# Side-chain preferences of an antibody Fv against dbl-1

The target was protein dbl-1 from Caenorhabditis elegans.

Target sequence: RKNRKKGRKHHNTEAESNLCRRTDFYVDFDDLNWQDWIMAPKGYDAYQCQGSCPNPMPAQLNATNHAIIQSLLHSLRPDEVPPPCCVPTETSPLSILYMDVDKVIVIREYADMRVESCGCR

Starting Fv, numbered sequentially along each chain: VH: EVQLVQSGAEVKKPGASVKVSCKASGYTFRAHFMHWVRQAPGQGLEWIGGILVFFDAAFYRRKFQGRVTMTADTSTSTVYMELSSLRSEDTAVYYCARESSPSHKDIGYWGQGTLVTVSS VL: DVQVTQSPSSLSASVGDRVTITCRSSQSLLDKKGINRLSWYLHKPGKAPQLLIYEGSNRASGVPDRFSGSGSGTDFTLTISSLQPEDFATYYCQQDNNLPFTFGQGTKVEIK

Here is the predicted structure of the unmutated complex.
């Protein structure tokens, strides 16, 4: 077939991977109606994990041995074995400022608020 | 289905403390703000304070500051309100109540109430 | 503190009557998103309060259409178009625009 469209300037746009990756996800505390409780920050970049964990498993997905085996078995028996999941592999904390009833600023650090990296597990 | 089930009625003497529990079910316990509201006999509703469970951060109306403590136990999905140095005017029905949704600040879900009687 | 004041404090009415209760706030309850931060509740002795109207004018789930809320800013109204036997109760407005959250003093609706 010779029905080829004029090539685009960016390479492999149709082949751009939907692999497991970290993507942007901003949390605005106003959307949760937490703005009355939290002085700072008003929101933060929480990020999220999106994408697939395919077979063959690309090395950059930082998959565990368990996930690699699960991916192989999924390719063989897709109705019996689900693929691995794209999930956070590293997280970091966020410090929150709020004012107590005596008008004293309280600063507390809360673990696992931000995604740093994603992988197949 | 959202349910808030409170501990039973209490009779206390002046100067004592009371701790009312509120066990939640049917929703993600940590995702919502929990209010405490009371009504003294012959009086209207009065907001006492609340707790943003996600951050374990409590907020109290100034008149109760120093006498009230609100806590949450995520392992049992239970919120507590402890009121100390009780006076006869603290006699009231105490309600725990949850915000309607993360997008609405109104109070859509209420416990059955706990009568606390403070008498000599 | 933001104060909300209801009028009247009590009223007597018959089944089928139209009832109007007002709530006035000491400051505007319109938030930065343009939403009126005022709710109405029904409260009967021995029962938990029940949310009727949120954000000034929206009926809560399961609330009959005879209940309506109106107003904006500082002046709000709850209307019961045709009073039913189950509507004899005390009604409260409540603001959630500013801490501390505050309720009106209540309006008791009694059988005439």
């Amino acid at each position: 077939r010779k029905n080829r469209k004029k090539g685009r300037k960016h390479h492999n746009t149709e082949a751009e991977s939907n692999l497991c990756r970290r993507t942007d996800f901003y949390v605005d505390f106003d959307d949760l109606n937490w703005q009355d409780w939290i002085m700072a920050p008003k929101g933060y970049d929480a990020y999220q994990c999106q994408g697939s964990c395919p077979n063959p498993m690309p090395a950059q997905l930082n998959a565990t041995n368990h996930a690699i085996i699960q991916s192989l078995l999924h390719s063989l028996r897709p109705d019996e074995v689900p693929p691995p999941c794209c999930v956070p592999t590293e997280t970091s904390p966020l410090s929150i400022l709020y004012m107590d009833v005596d008008k004293v600023i309280v600063i507390r650090e809360y673990a696992d608020m931000r995604v740093e990296s994603c992988g197949c597990r | 289905e959202v349910q808030l089930v409170q501990s039973g009625a209490e009779v206390k003497k002046p100067g004592a403390s009371v701790k009312v529990s509120c066990k939640a079910s049917g929703y993600t316990f940590r995702a919502h703000f929990m209010h405490w509201v009371r009504q003294a006999p012959g009086q209207g509703l009065e907001w006492i304070g609340g707790i943003l469970v996600f951050f374990d951060a409590a907020f109290y109306r100034r008149k109760f500051q120093g006498r009230v403590t609100m806590t949450a136990d995520t392992s049992t999905s239970t919120v507590y309100m402890e009121l100390s140095s009780l006076r006869s005017e603290d006699t009231a029905v105490y309600y725990c109540a949850r915000e309607s949704s993360p997008s609405h600040k109104d109070i859509g879900y209420w416990g059955q109430g706990t009568l606390v009687t403070v008498s000599s | 503190d933001v104060q909300v004041t209801q009028s009247p404090s009590s009223l007597s009415a018959s089944v089928g009557d139209r009832v109007t209760i007002t709530c006035r706030s000491s400051q505007s309850l319109l938030d930065k998103k343009g939403i009126n931060r005022l709710s109405w509740y029904l409260h009967k002795p021995g029962k938990a309060p029940q949310l009727l109207i949120y954000e000034g004018s929206n009926r809560a789930s399961g609330v009959p259409d005879r209940f309506s809320g109106s107003g904006s800013g500082t002046d709000f109204t709850l209307t019961i178009s045709s009073l039913q036997p189950e509507d004899f109760a005390t009604y409260y407005c409540q603001q959630d625009n500013n801490l501390p959250f505050t309720f009106g003093q209540g309006t008791k609706v009694e059988i005439k």

All structures and changes in binding were predicted computationally, and none was measured experimentally.

## The heavy-chain loops

The first mutant, heavy I107L in CDR-H3, scored far below the starting design, which remained the reference. The isoleucine had made no consistent contact with the target, and the mutant could not be placed reliably, so the contacts did not explain the loss. An effect on loop conformation was one possibility.

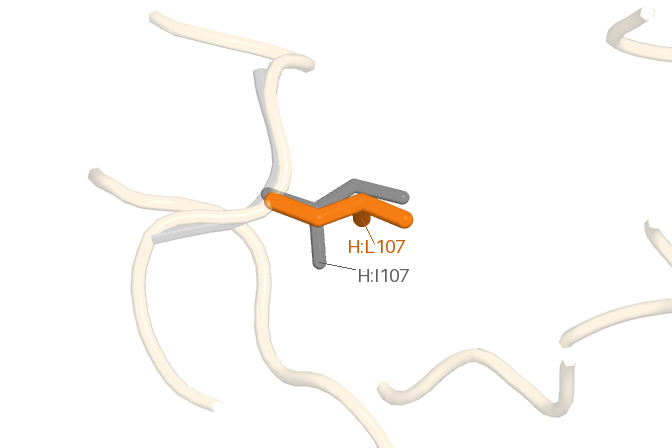
Heavy I107L, with the old binder overlaid on the new pose, the old side chain gray and the new one orange; target residues, blue in close-ups, were too distant to draw. Dashes in these pictures mark polar contacts in a single prediction; only those that persist from model to model count as bonds in the text.

Heavy F55L, in CDR-H2, was predicted to bind more tightly and became the reference. The phenylalanine had lain against a hydrophobic patch formed by target F29, W34, I38, I96, Y110 and M113. Leucine packed against only I38 and Y110 there but kept the backbone hydrogen bonds to target R108 and Y110. The smaller, more flexible side chain may have fitted the patch with less strain.

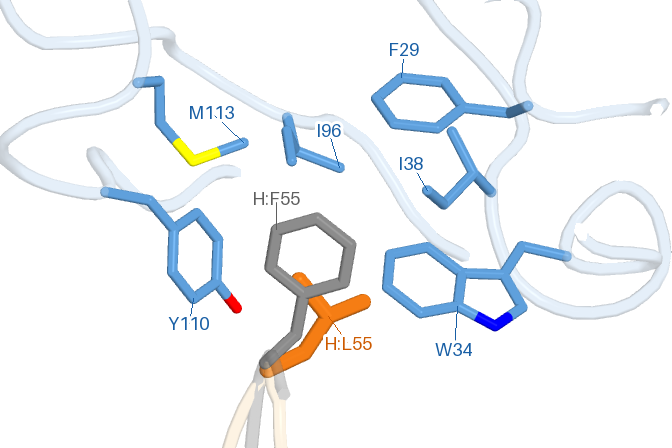
Heavy F55L with target F29, W34, I38, I96, Y110 and M113.

Heavy H104K scored level with the reference and was not retained. Histidine and lysine alike only grazed target N33, so the added charge in CDR-H3 had no evident partner. New contacts from heavy Y60 and Q65 to target V101 and D102 brought no net benefit.

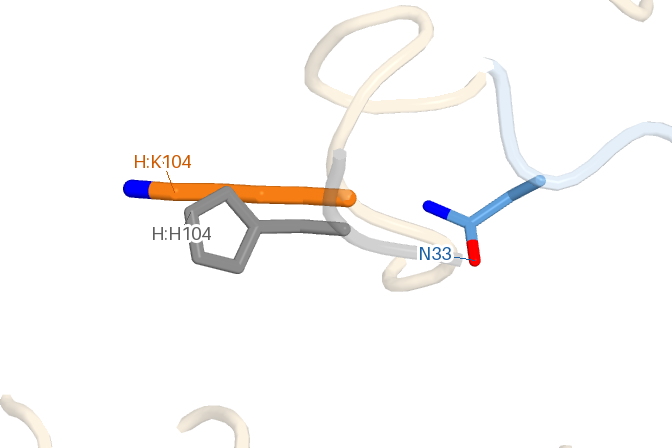
Heavy H104K with target N33.

In CDR-H2, heavy F59M was predicted to be harmless, and the reference stood. The ring had rested on target W37, Y98 and D100, whereas methionine merely brushed W37 and the stretch from M99 to V101. Gains elsewhere, including a hydrogen bond from light R37 to target N33, may have offset the lost packing.

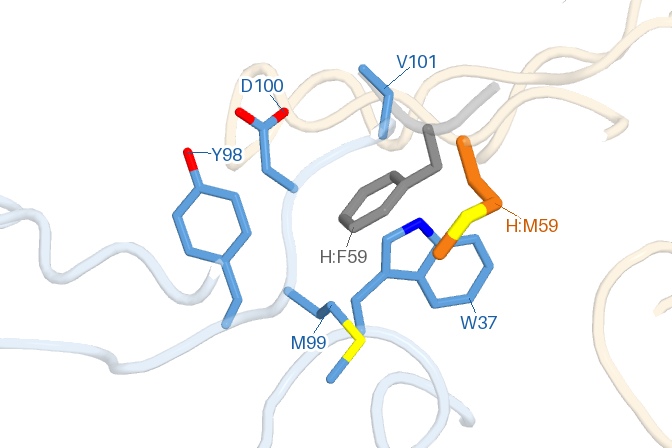
Heavy F59M with target W37, Y98, M99, D100 and V101.

## Around target W34 and W37

The heavy L52V mutant was predicted to bind more weakly and was set aside. Both side chains packed against target W34 and W37, but with valine, heavy A57 and F59 lost their contact with target Y98. The shorter, β-branched residue may have shifted the way CDR-H2 sat on the target.

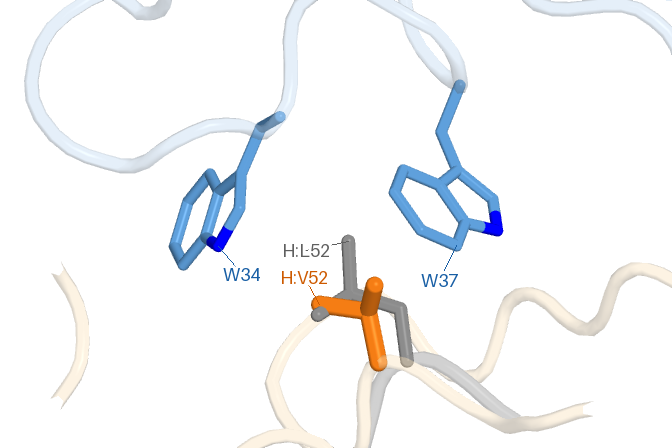
Heavy L52V with target W34 and W37.

Heavy F33K, in CDR-H1, scored above the reference and was carried forward with F55L. Like phenylalanine, lysine lay against target W37, as its long aliphatic stem allows. Heavy A57 gained a backbone hydrogen bond to that tryptophan, light K33 formed a salt bridge with target D31, and light L99 met target D36, although heavy F59 lost its packing on target W37 and Y98. Removing the ring may have let the surrounding loops settle more favorably.

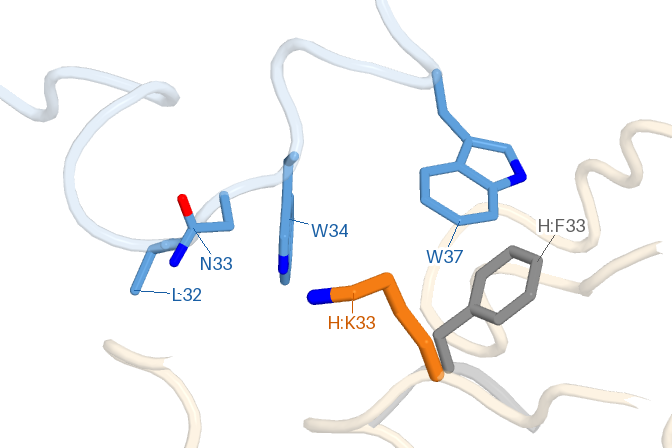
Heavy F33K with target L32, N33, W34 and W37.

Heavy A57I was predicted to be helpful, making heavy F33K/F55L/A57I the reference. Alanine had touched target Y98 and made a backbone hydrogen bond to target W37. Isoleucine gave up that bond but packed against both aromatic residues, probably filling space that a methyl group left open. Nearby, heavy L55 gained contact with target W34, heavy F59 returned to target W37, and heavy K33 hydrogen-bonded to the backbone of target L32.

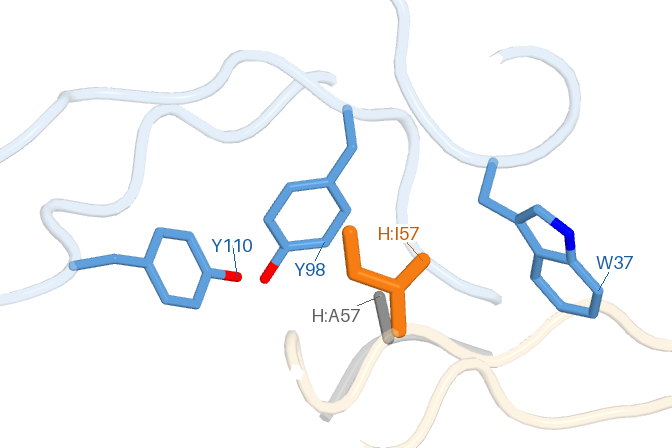
Heavy A57I with target W37, Y98 and Y110.

Predicted binding was essentially unchanged by heavy L52N, which was not adopted. Asparagine kept the leucine's contact with target W37 and lost that with W34. Because this polar residue was tolerated where valine had not been, albeit in an earlier background, shape may have mattered more than hydrophobicity: leucine and asparagine both branch one carbon farther from the backbone than valine.

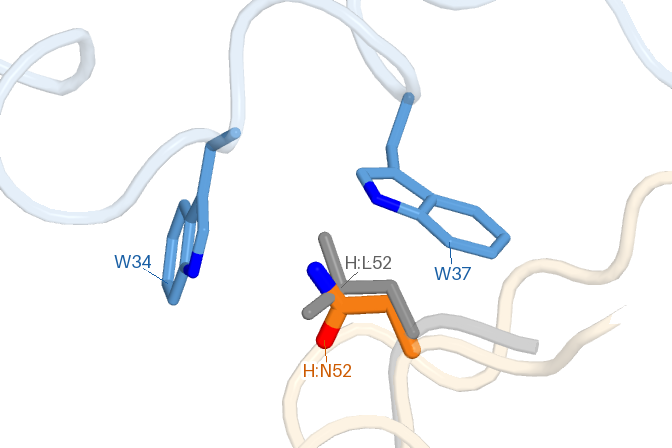
Heavy L52N with target W34 and W37.

## CDR-L3 and CDR-H3 at the polar edge

Light N98K scored about the same as the reference and was left out. Neither asparagine nor lysine engaged the target consistently from this CDR-L3 position, which probably explained why the extra charge mattered so little.

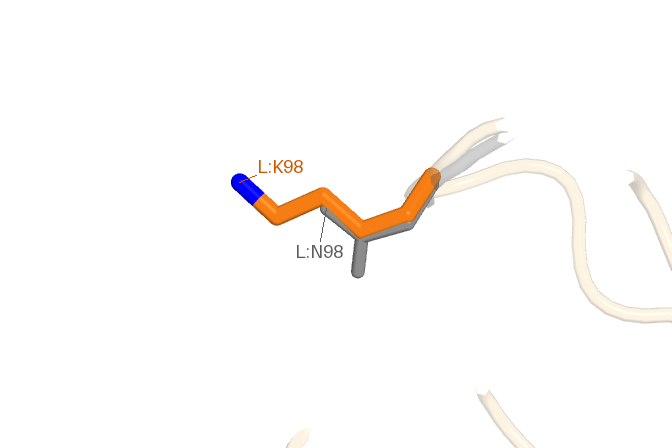
Light N98K, with no target residue near enough to draw.

The heavy H104T mutation was predicted to be neutral, so histidine stayed. Threonine turned a glancing contact with target N33 into a backbone hydrogen bond, and heavy P102 also bonded to that residue, while heavy S103 ceased to. CDR-H3 appeared to exchange bonds around the same asparagine without an overall gain.

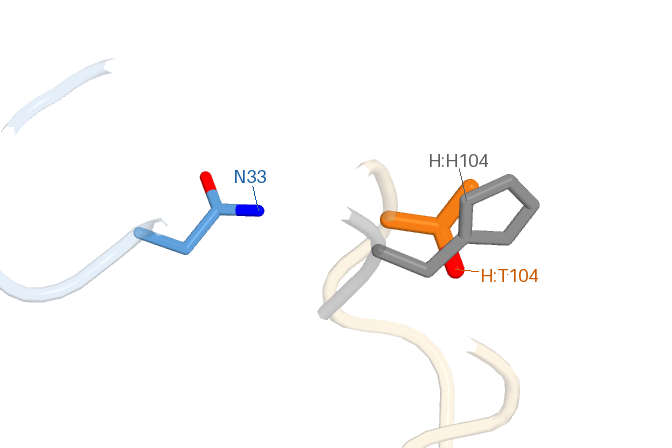
Heavy H104T with target N33.

Light F101D was predicted to be harmless but did not displace the reference. The phenylalanine had only skimmed target D36, and aspartate made no lasting contact. Tolerance of so different a residue suggested that the ring contributed little in this background, and that the new carboxylate stayed clear of the acidic target side chain.

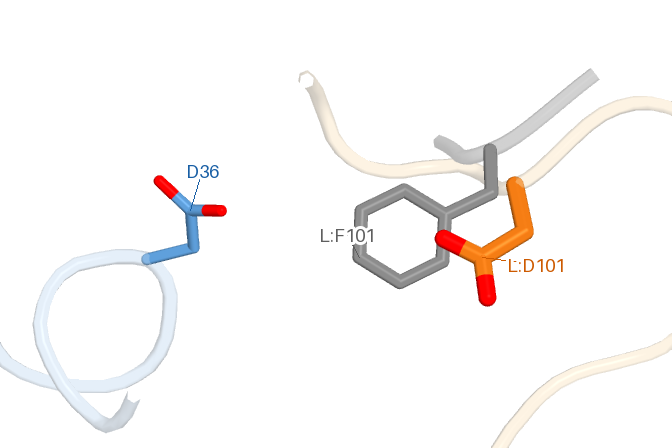
Light F101D with target D36.

## The aromatic surface and its border

Heavy L55V scored below the reference, and leucine was kept. In the reference, leucine reached target W34, I38, I96 and Y110, whereas valine retained only the packing and backbone hydrogen bond with Y110. Together with the phenylalanine result, this pointed to an optimal size, with valine too short to span the patch and an aromatic ring perhaps too bulky.

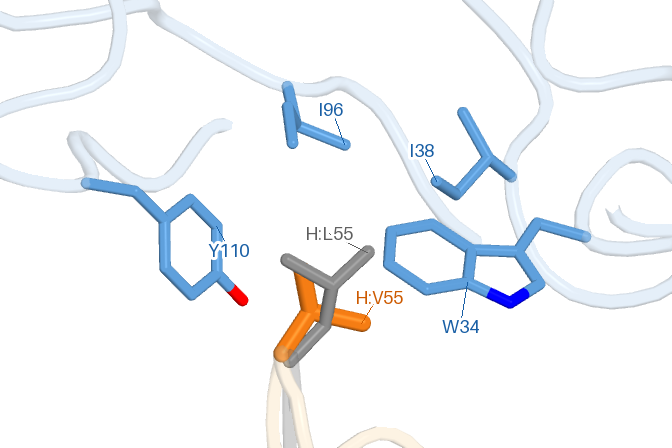
Heavy L55V with target W34, I38, I96 and Y110.

Weaker binding was predicted for heavy I57F, which was discarded. Phenylalanine stayed on target Y98 but lost the isoleucine's contact with target W37, and the framework residues heavy Y60 and Q65 released target V101. Since alanine had also scored below isoleucine, the site seemed to suit a medium-sized aliphatic group, while a rigid ring may have displaced its neighbors.

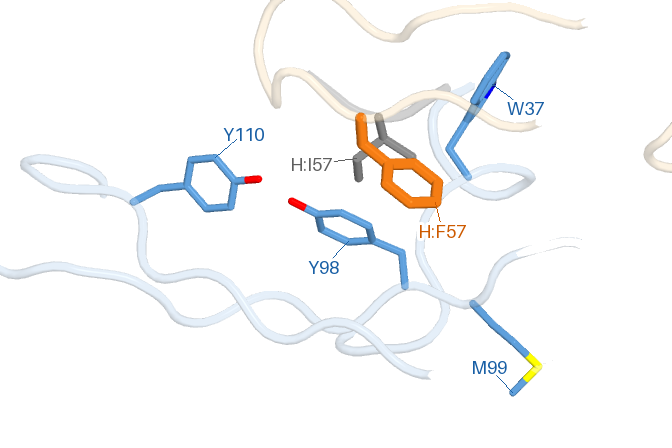
Heavy I57F with target W37, Y98, M99 and Y110.

Light F101W was predicted to be harmful and was not carried forward. Tryptophan pressed against target D36, which phenylalanine had scarcely reached. Around target W37, heavy H35 and I57 gained contacts while heavy F59 lost its own. Given that aspartate was tolerated here, the likelier problem was added bulk, perhaps through crowding or by shielding the target's carboxylate from water.

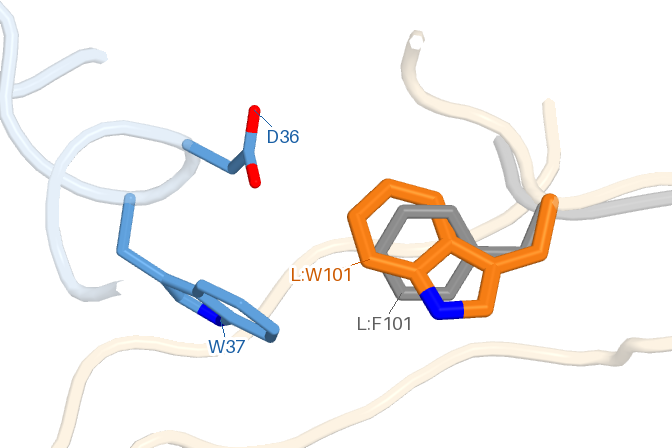
Light F101W with target D36 and W37.

Heavy I51W scored on a par with the reference, which was retained. Isoleucine and tryptophan both made only marginal contact with target W37, suggesting that the added bulk was not directed into the interface. Heavy I57 lost its packing on that residue at no apparent cost.

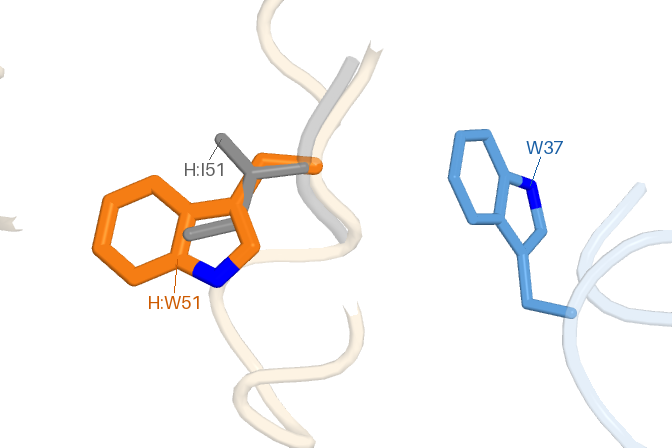
Heavy I51W with target W37.

## The loops facing target L32 and N33

Heavy S103Y made no appreciable difference to predicted binding and was not kept. Tyrosine preserved the serine's backbone hydrogen bond to target N33 and added packing against target L32. Any benefit may have been cancelled as heavy R62 approached the like-charged target K103 and heavy I57 drew away from target W37.

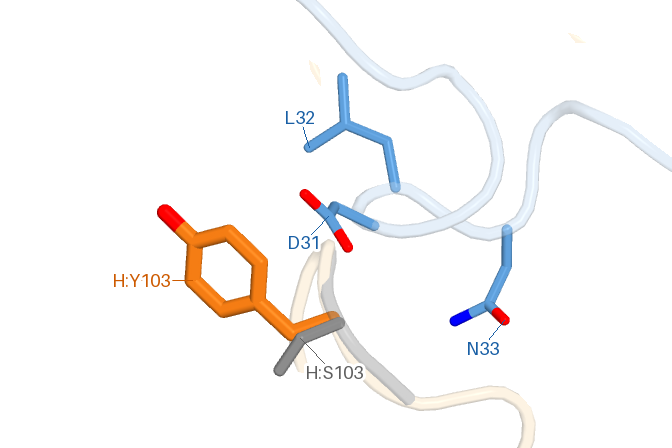
Heavy S103Y with target D31, L32 and N33.

The heavy K33T mutant scored about level with the reference, leaving lysine in place. Threonine still packed against target W37 but lacked the hydrogen bond to the backbone of target L32. Neither that bond nor the positive charge therefore seemed essential, supporting the inference that F33K had helped mainly by removing the ring.

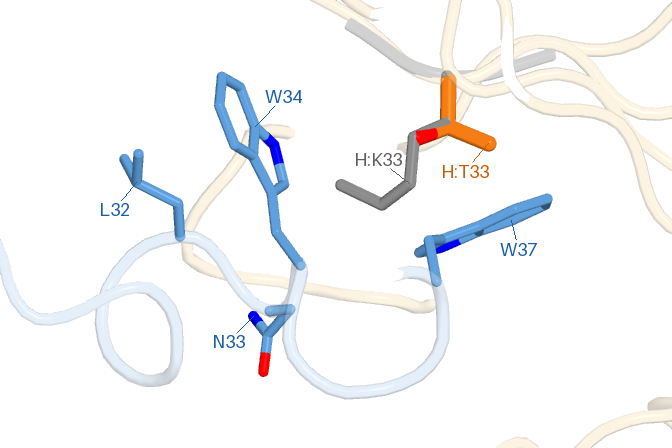
Heavy K33T with target L32, N33, W34 and W37.

Heavy P102I was predicted to be neither helpful nor harmful, and the reference was unchanged. Proline had lightly touched target D31, L32 and N33, whereas isoleucine packed against L32 and formed a backbone hydrogen bond to N33. Heavy R62 again came near target K103, and repulsion there may have offset the closer fit.

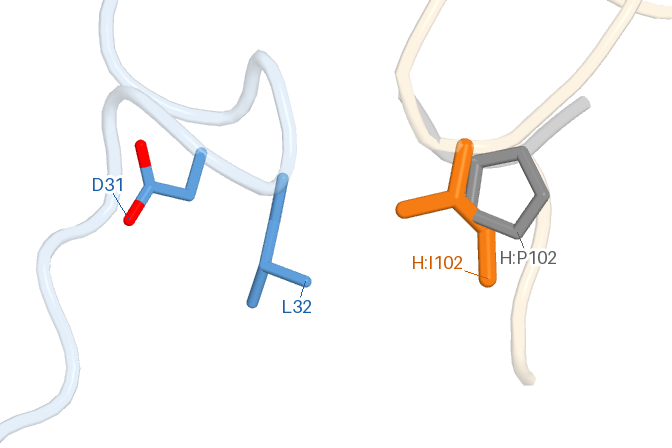
Heavy P102I with target D31 and L32.

## The interface as a whole

The best design overall was heavy F33K/F55L/A57I. It scored far above the starting Fv, and its interface was predicted with confidence.

Final sequence: VH: EVQLVQSGAEVKKPGASVKVSCKASGYTFRAHKMHWVRQAPGQGLEWIGGILVFLDIAFYRRKFQGRVTMTADTSTSTVYMELSSLRSEDTAVYYCARESSPSHKDIGYWGQGTLVTVSS VL: DVQVTQSPSSLSASVGDRVTITCRSSQSLLDKKGINRLSWYLHKPGKAPQLLIYEGSNRASGVPDRFSGSGSGTDFTLTISSLQPEDFATYYCQQDNNLPFTFGQGTKVEIK

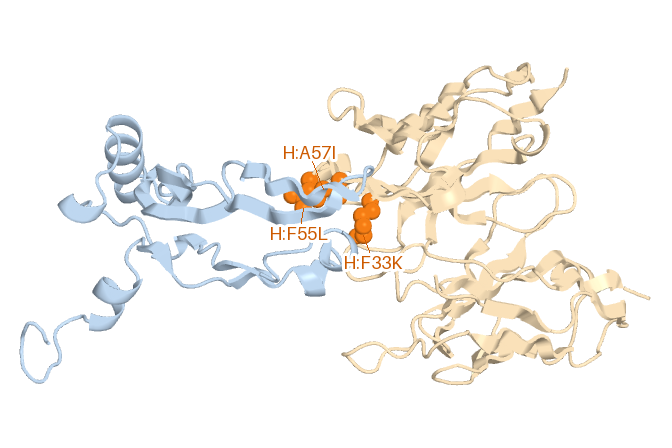
The final complex, with the target pale blue, the binder pale orange and the side chains that differ from the start shown as orange spheres.

The predictions favored a binder whose CDR-H2 covered the hydrophobic surface around target W34, W37, Y98 and Y110 with side chains of well-matched size. Leucine was preferred at heavy 55 and isoleucine at heavy 57, while heavy 52 accepted leucine or asparagine. Heavy F54, which was never varied, lay on target W34 and M113. At heavy 33, beside target W37, a non-aromatic residue such as lysine or threonine was favored.

Polar contacts surrounded this core in the model. Heavy D56 paired with target R108, heavy K105 with target D36, and light K33 with target D30 and D31, although no mutation tested these salt bridges directly. Heavy 102 to 104, near target N33, tolerated substitution without improving. The predictions argued against valine at heavy 52 or 55, phenylalanine at heavy 33, 55 or 57, alanine at heavy 57, tryptophan at light 101 and, most strongly, leucine at heavy 107. Across the series, fit appeared to count for more than bulk or additional contacts.